# Recognition of Mini-ribonuclease 3 by a helical minibinder

The target was Mini-ribonuclease 3 from Oscillospiraceae, a member of an enzyme family that processes ribosomal RNA. Its binding site spanned helices and adjoining loops rich in basic and polar side chains. A 76-residue minibinder lay across this site on two helices.

Target sequence: MLEEIRKSFAGRFLKPSQYSALTLAYIGDCVYELYVRSYLIRQTDYKVNMLHKKATKFVCAKAQAEFYHKIEGMLTEEESAVFHRGRNTKSQPPKNANVSDYRIATGVEALIGYLYLKQEDSRLSQLMEYLFV

Starting binder sequence: PAWLEGLSPKEQRRKLKRERKELRRDLRQLRREKKDNLAEARGDPEIYRQVRANFNEEIAAVKAGLAEVARLLAEQ

Co-folded model of the target and the binder:
């Protein structure tokens, strides 16, 4: 199903590395949340308000930074390079946000977007499992 | 800056030098990736221009970070 989405639309197809890091993070944010929501509905039959509360604990910048620290030692050179592209973007963090966490979170989203566009679904799932331990 | 708050001058200098080293490495990697991706895009002028713009924007961001680190180190 996700393969069909990646092929479905007319337009220019850049190679995954050719997209800007902010574009990679844009799609990676969605993919990351899909994993979180998929995990949560498998744990129990939570009501939707509880699903939202639990999801916030995984999708916030602090949680994404903690996730990165769990996986950083297993990243390939190629994967680490994409993470650093996202971390170094000119994004503006929300007011009162931890700037370091926000930069790391953007790096994580860029990495996930990259792996999604490369169709590295097994690798992506392997890394995402560390979010839930 | 917030990521330096509460640190001694010695600790701030250490973190600034570490950040400078990482940004210099990232800049070298970006320049290599720009070269490789532009070579792959040579057959399509519109893609070539887009790829160049994408990498140039990211390189500018890293250079701005290096300039900020240099400014902060000079204030030490």
């Amino acid at each position: 199903m996700l393969e069909e989405i990646r092929k479905s639309f007319a337009g220019r197809f850049l190679k995954p590395s050719q997209y800007s890091a902010l574009t990679l993070a844009y799609i990676g944010d969605c993919v990351y949340e899909l994993y979180v929501r998929s995990y949560l509905i498998r744990q129990t039959d939570y009501k939707v308000n509880m699903l939202h509360k639990k999801a916030t604990k995984f999708v916030c910048a602090k949680a994404q930074a903690e996730f990165y620290h769990k996986i950083e030692g297993m990243l390939t050179e190629e994967e680490s390079a994409v993470f650093h592209r996202g971390r170094n973007t000119k994004s503006q963090p929300p007011k009162n946000a931890n700037v370091s966490d926000y930069r790391i979170a953007t790096g994580v989203e860029a990495l996930i977007g990259y792996l999604y566009l490369k169709q590295e679904d097994s690798r992506l799932s392997q890394l995402m499992e560390y979010l839930f331990v | 800056p917030a990521w330096l708050e509460g640190l001694s001058p010695k600790e701030q200098r250490r973190k600034l030098k570490r950040e400078r080293k990482e940004l210099r490495r990232d800049l070298r990697q970006l320049r290599r990736e720009k070269k490789d991706n532009l070579a792959e895009a040579r057959g399509d002028p519109e893609i070539y221009r887009q790829v160049r713009a994408n990498f140039n924007e990211e390189i500018a961001a890293v250079k701005a970070g290096l300039a900020e680190v240099a400014r902060l180190l000079a204030e030490q």

All structures and binding effects described here were predicted by computation, and none was measured. Each design was made from the running best and compared with it, and its changes were carried forward only where stated.

## The first helix and the basic side chains of the site

The first design was E19R+E40V. Binder Glu19 had formed salt bridges with target Arg87 and Arg103, and binder Glu40 with target Lys15. The predicted verdict was that binding worsened. The new Arg19 hydrogen-bonded to target Asn88 but brought a positive charge near Arg87, while Val40 kept only the packing against Lys15. Poorer charge pairing at either position could have been responsible.

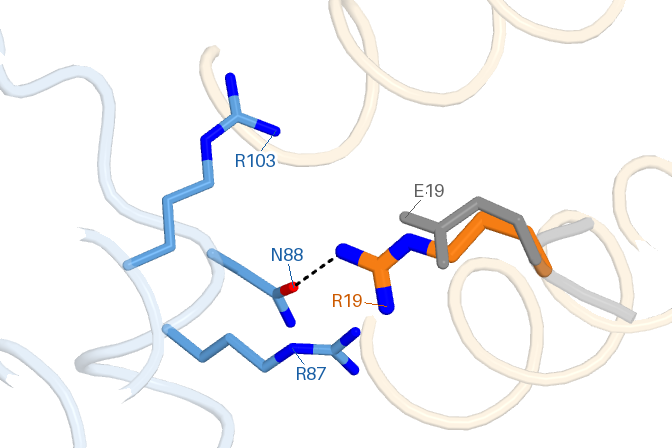
E19R, with the old side chain in gray, the new one in orange, and target Arg87, Asn88 and Arg103 in blue. Throughout, dashed lines are the polar contacts of just the one model drawn; the description keeps to bonds found in a majority of the models.

D26E+E40Y altered binder Asp26, which had rested on target His84 and hydrogen-bonded to Asn88, along with the glutamate paired with target Lys15. The changes were predicted to render the binder far less potent. No reliable bound arrangement emerged, so contacts could not explain the loss.

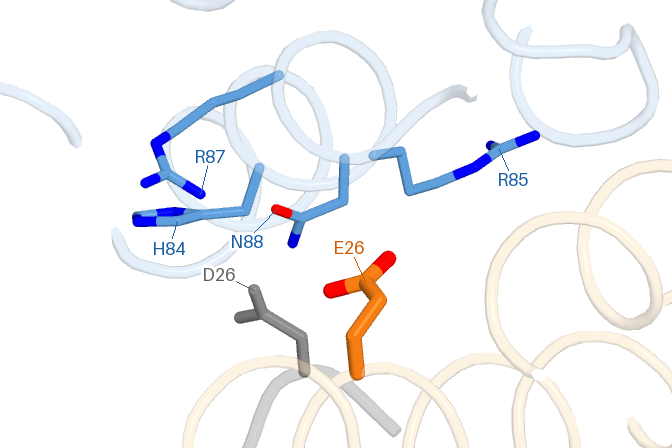
D26E beside target His84, Arg85, Arg87 and Asn88.

E40D+I47K shortened that same glutamate and replaced binder Ile47, which had lain against target Arg12 and Leu14 from the second helix. Following these changes, the binder was modelled to bind more strongly, and it became the running best. Its Asp40 kept the salt bridge and added a hydrogen bond to target Gln18, while Lys47 still touched Leu14. Binder Asp26 and Asn37 gained hydrogen bonds to target His84 and Gln18, respectively, although binder Glu46 lost its salt bridge to Arg12. The richer polar network probably outweighed that loss.

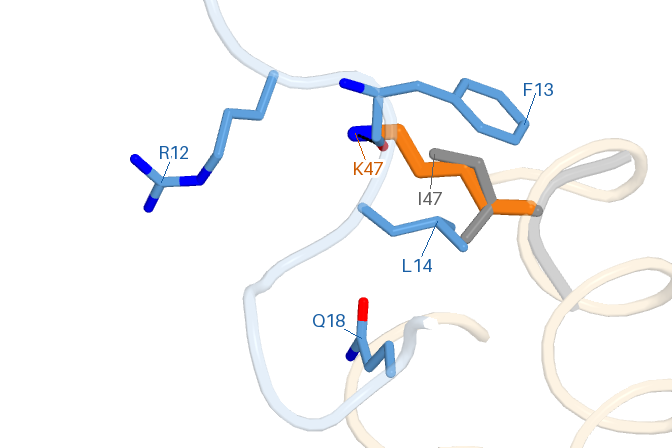
I47K beside target Arg12, Phe13, Leu14 and Gln18.

D40Q+V62T exchanged the new aspartate, partner of target Lys15 and Gln18, and binder Val62, which had leaned on target Asn88. The pair was roughly neutral for predicted binding. Binder Gln40 held Lys15 through a hydrogen bond, and Thr62 only grazed Asn88. A charge at position 40 thus appeared dispensable in this setting.

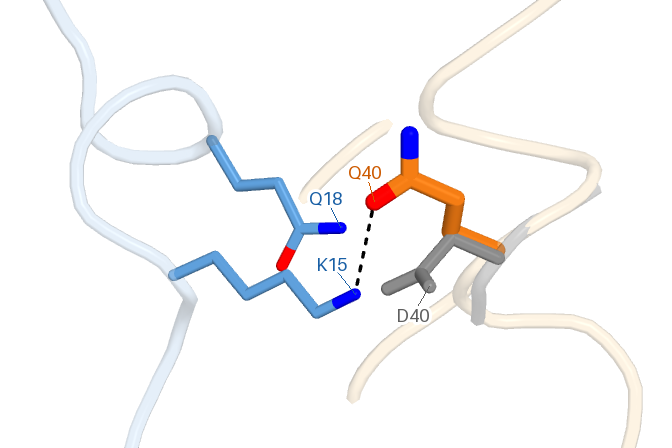
D40Q beside target Lys15 and Gln18.

## The surface facing target Arg87

E22H+L23I replaced binder Glu22, which had formed a salt bridge with target Arg87, and binder Leu23, which had brushed Arg87 and Asn88. In the model, this seemed to hurt binding badly. Neither new residue kept a steady contact, and binder Asp26 lost its hydrogen bond to target His84, suggesting a wider loosening.

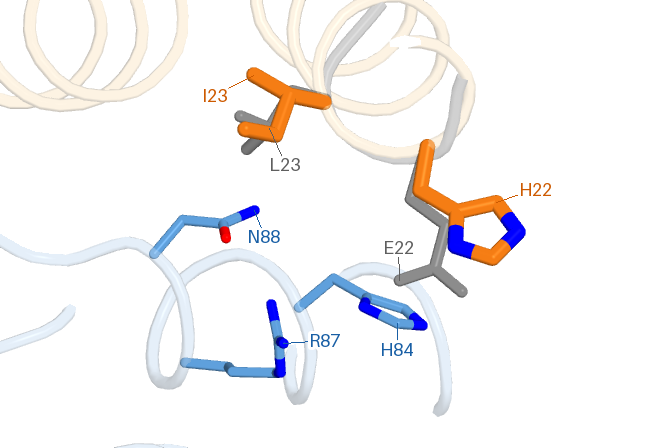
E22H+L23I beside target His84, Arg87 and Asn88.

E22A+L23D changed the same neighbors of target Arg87. The computed verdict was weaker binding. Binder Ala22 had no lasting contact, and Asp23 merely skimmed target Asn88. An acid placed one position along apparently could not substitute for the lost link to Arg87.

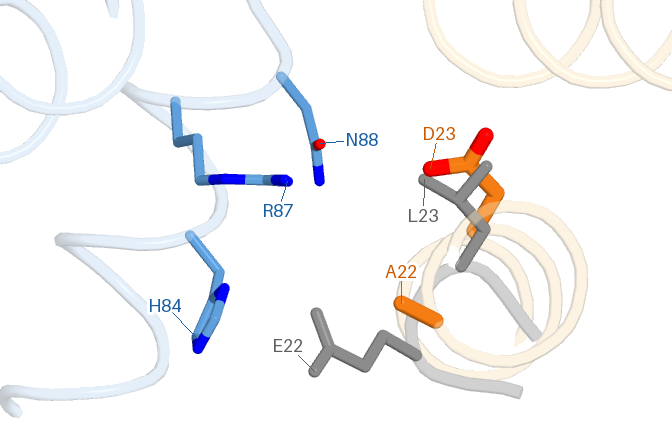
E22A+L23D beside target His84, Arg87 and Asn88.

## The second helix and the surroundings of target Arg85

E22D+E58P shortened the partner of target Arg87 and replaced binder Glu58, which had joined the backbone of target Ala21 by a hydrogen bond and Arg85 by a salt bridge. The resulting binder was expected to be far less potent. Neither new residue engaged the target steadily. Aspartate was probably too short, and proline, besides removing a charge, may have distorted the helix.

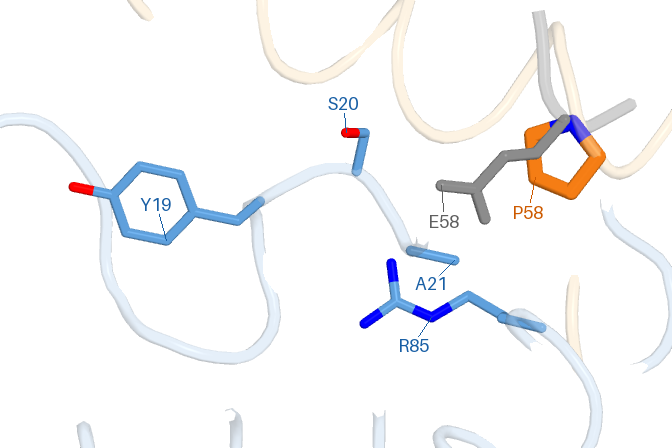
E58P beside target Tyr19, Ser20, Ala21 and Arg85.

K47F+E58Y put aromatic rings where binder Lys47 had touched target Leu14 and binder Glu58 had linked target Ala21 and Arg85. Following these changes, predicted binding was much weaker. The binder could not be placed with confidence, leaving the loss of the Glu58 interactions a plausible but unproven cause.

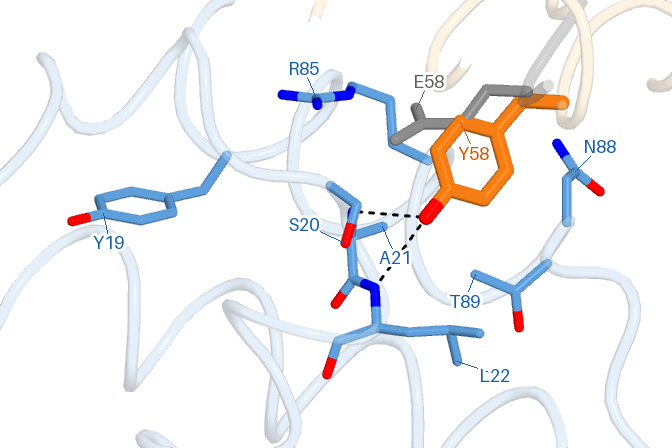
E58Y among target residues including Ser20, Ala21, Arg85 and Asn88.

N54T+V62R altered binder Asn54, which had hydrogen-bonded to the backbone of target Gln18 and touched Ser20, and the valine lying against target Asn88. The combination was strongly unfavorable for modelled binding. Binder Thr54 kept only the Ser20 contact. Binder Arg62 reached the backbone of target Arg85, but the first helix lost its links from Glu22 and Asp26 to target Arg87 and His84. Either the missing Gln18 bond or the bulk of arginine may have unsettled the interface.

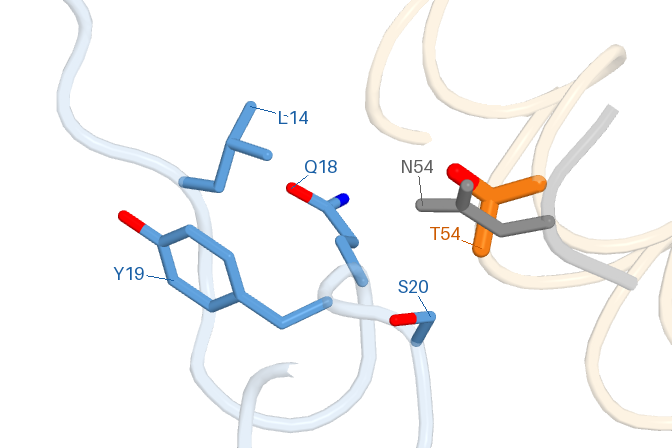
N54T beside target Leu14, Gln18, Tyr19 and Ser20.

## The flanks and middle of the helical face

E19Y+E46Y replaced binder Glu19, the partner of target Arg87 and Arg103, and binder Glu46, then without a steady contact. This seemed to matter little for predicted binding. The binder's Tyr19 hydrogen-bonded to Arg103, its Tyr46 lay against target Arg12, and its Asp44 gained a salt bridge to Arg12. These contacts may have offset the lost ion pairs.

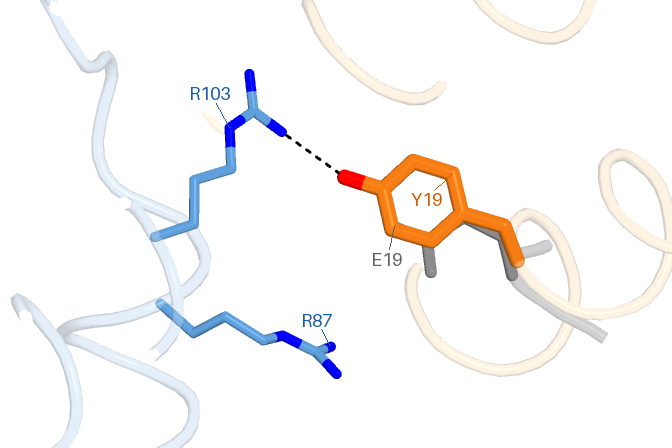
E19Y beside target Arg87 and Arg103.

L30E+E58W changed binder Leu30, which had packed against target Arg85, and binder Glu58, which had paired with its charge. The predicted verdict was a large loss of binding. No dependable complex was available to explain it. Every design replacing Glu58 had now fared very poorly, which suggested an important role, although each also carried another change.

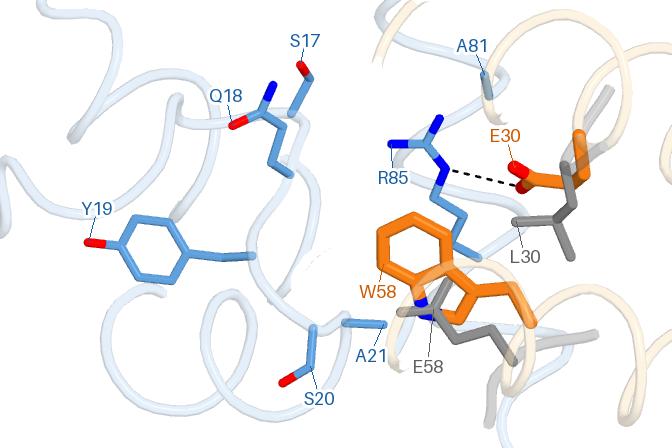
L30E+E58W among target residues including Gln18, Ala21, Ala81 and Arg85.

L23F+E33P concerned light contacts, those of binder Leu23 with target Arg87 and Asn88, and of binder Glu33 with target Ala81 and Arg85. The model suggested that it would render the binder less potent. Binder Phe23 reached target Arg103, but Pro33 made no steady contact and Glu19 lost its salt bridge to Arg87. Proline may have bent the helix, or the ring may have disturbed its neighbors.

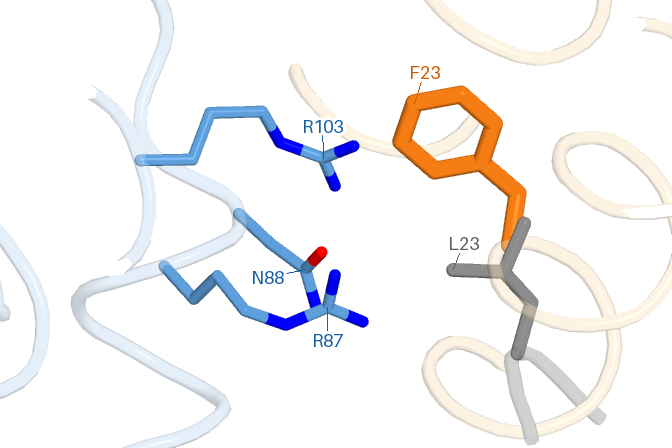
L23F beside target Arg87, Asn88 and Arg103.

L23Q+F55E replaced the same lightly engaged leucine and binder Phe55, whose ring had rested on target Arg85. Afterward, the binder was computed to bind far more weakly. Its Gln23 had no steady partner, and Glu55 only grazed target Ser17. Although an acid might seem suited to a nearby arginine, position 55 probably needed a broad packing surface.

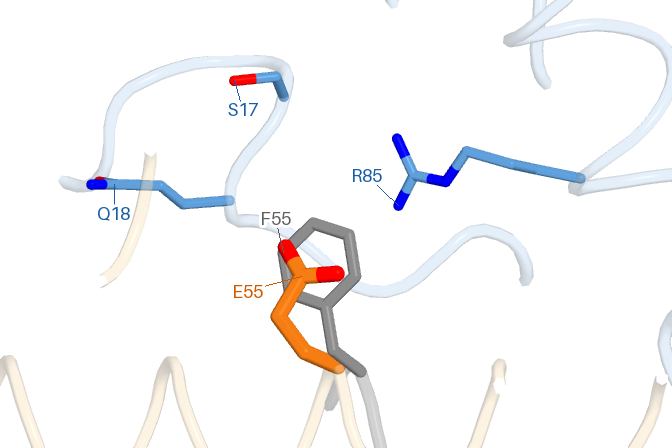
F55E beside target Ser17, Gln18 and Arg85.

## The binder's loops and the region of target Ser17

R42K+R49A changed binder Arg42 in the connecting loop and Arg49 in the second helix, neither in steady contact with the target. It was about neutral for predicted binding. The replacements also stayed clear of the target, which likely explained the indifference.

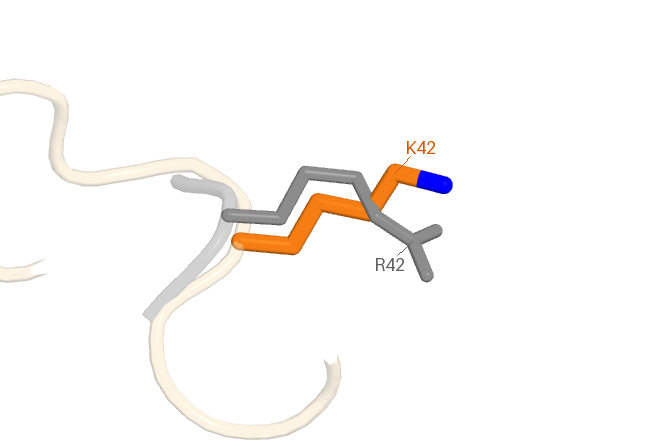
R42K, with no target residue near enough to be drawn.

A2E+F55Y altered binder Ala2, unengaged near the amino terminus, and added a hydroxyl to the ring lying on target Arg85. In the model this seemed to help binding, and both changes entered the running best. Binder Glu2 hydrogen-bonded to target Asn98 and the backbone of Ser100. Binder Tyr55 preserved the ring packing and hydrogen-bonded to the backbone of target Ser17. Either addition could have supplied the gain.

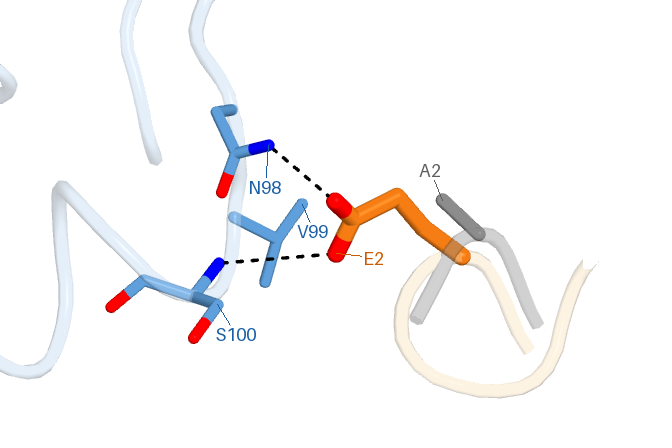
A2E beside target Asn98, Val99 and Ser100.

E2A+N37A removed that glutamate, partner of target Asn98 and Ser100, and binder Asn37, which had hydrogen-bonded to target Ser17 and Gln18. The computed verdict was much weaker binding. Binder Ala2 was again unengaged, Ala37 kept only packing against Gln18, and Tyr55 lost contact with target Arg85. Since earlier designs had tolerated Ala2, the missing Asn37 bonds probably contributed.

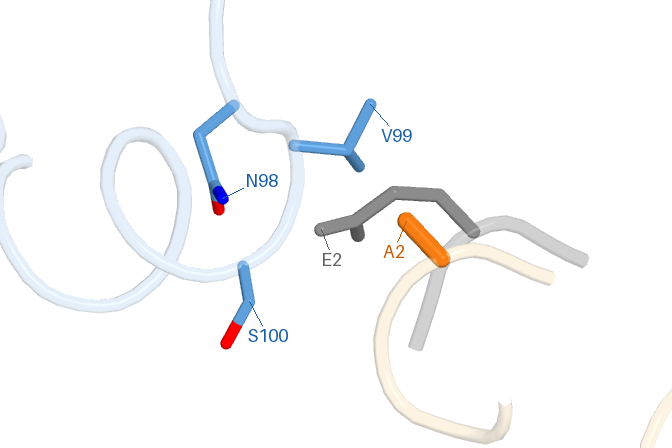
E2A beside target Asn98, Val99 and Ser100.

D26T+N37E replaced binder Asp26, hydrogen-bonded to target His84 and Asn88, and the asparagine bonded to target Ser17 and Gln18. It was predicted to leave the binder far less potent. Binder Glu37 retained those bonds and added a salt bridge to target Lys15, whereas Thr26 kept Asn88 but lost His84. Binder Glu22 and Tyr55 also lost their holds on target Arg87 and Arg85. The local gain apparently could not offset the losses along this target helix.

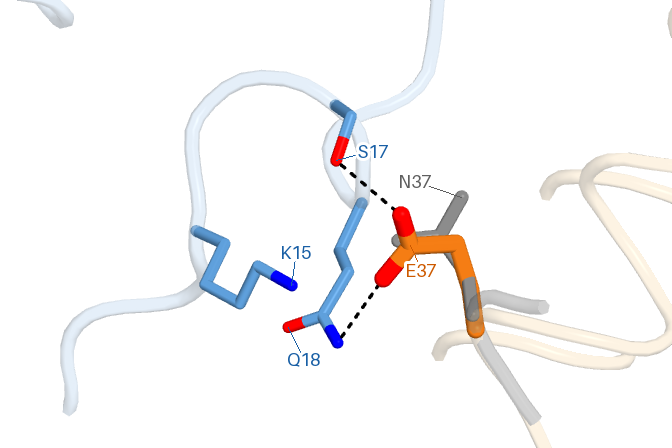
N37E beside target Lys15, Ser17 and Gln18.

## The first helix opposite target Ala81 and His84

E33L+A41V changed binder Glu33, which had skimmed target Ala81 and Arg85, and binder Ala41, which had lacked a steady contact. Following these changes, the binder was predicted to bind more strongly, and it became the running best. Its Leu33 only brushed Arg85, and its Val41 only brushed target Gln18, so the contacts did not explain the improvement.

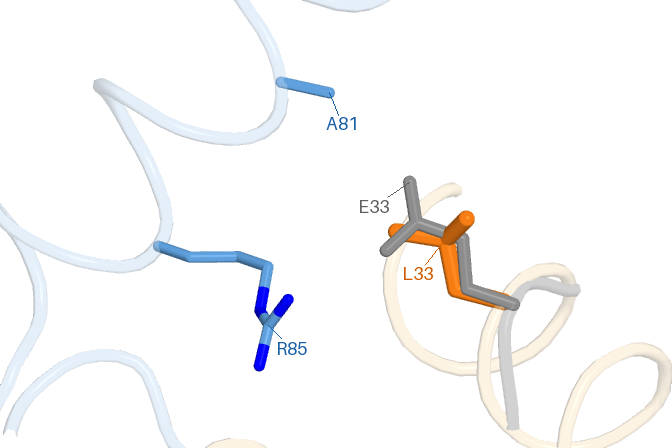
E33L beside target Ala81 and Arg85.

E22M+Q29T replaced binder Glu22, by then only glancing off target His84 and Arg87, and binder Gln29, in faint contact with target Glu77 and Ala81. The pair was favorable for predicted binding and was kept. Binder Met22 packed against both His84 and Arg87, while Thr29 stayed marginal. Methionine's long, flexible chain may have reached a surface that histidine, alanine and aspartate had missed, though its effect was not isolated.

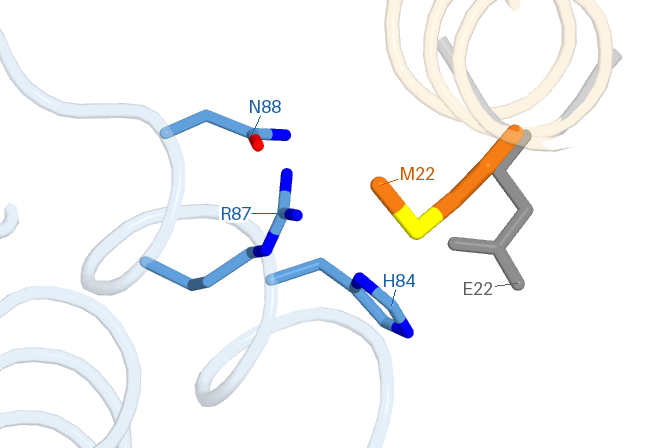
E22M beside target His84, Arg87 and Asn88.

## The assembled interface

The best design overall carried A2E+E22M+Q29T+E33L+E40D+A41V+I47K+F55Y. Its predicted binding was far better than that of the starting binder, and its interface was modelled with confidence.

Final binder sequence: PEWLEGLSPKEQRRKLKRERKMLRRDLRTLRRLKKDNLADVRGDPEKYRQVRANYNEEIAAVKAGLAEVARLLAEQ

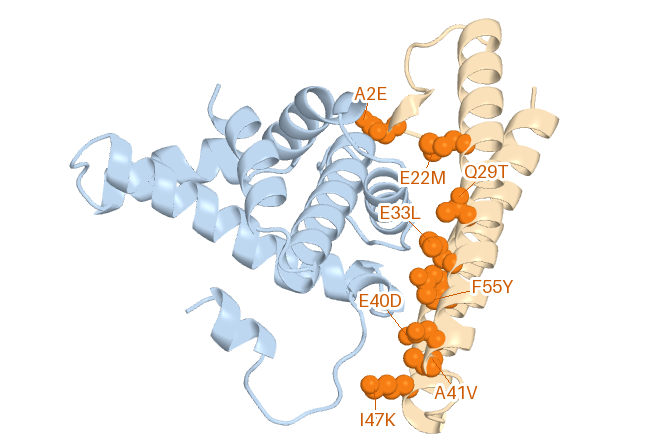
The final complex, with the target in pale blue, the binder in pale orange, and side chains differing from the start as orange spheres.

The predictions favored a binder that surrounded target Arg85 with leucine at position 30, an aromatic ring at 55 and glutamate at 58. They also favored hydrogen bonds to the target stretch from Ser17 to Ala21, supplied by binder Asn37, Asp40, Asn54, Tyr55 and Glu58. Binder Asp26 suited target His84 and Asn88, and a long side chain such as methionine at 22 suited His84 and Arg87. At the edges, binder Glu2 reached target Asn98, Lys47 lay on target Leu14, and positions 19 and 40 accepted acids or certain neutral hydrogen-bonding residues.

The predictions disfavored designs with proline in either helix, a positive charge at 19, a shorter side chain at 22, an acid at 55, or replacements of binder Asp26, Asn37, Asn54 or Glu58. Because the changes always came in pairs, each of these single-position preferences remained an inference.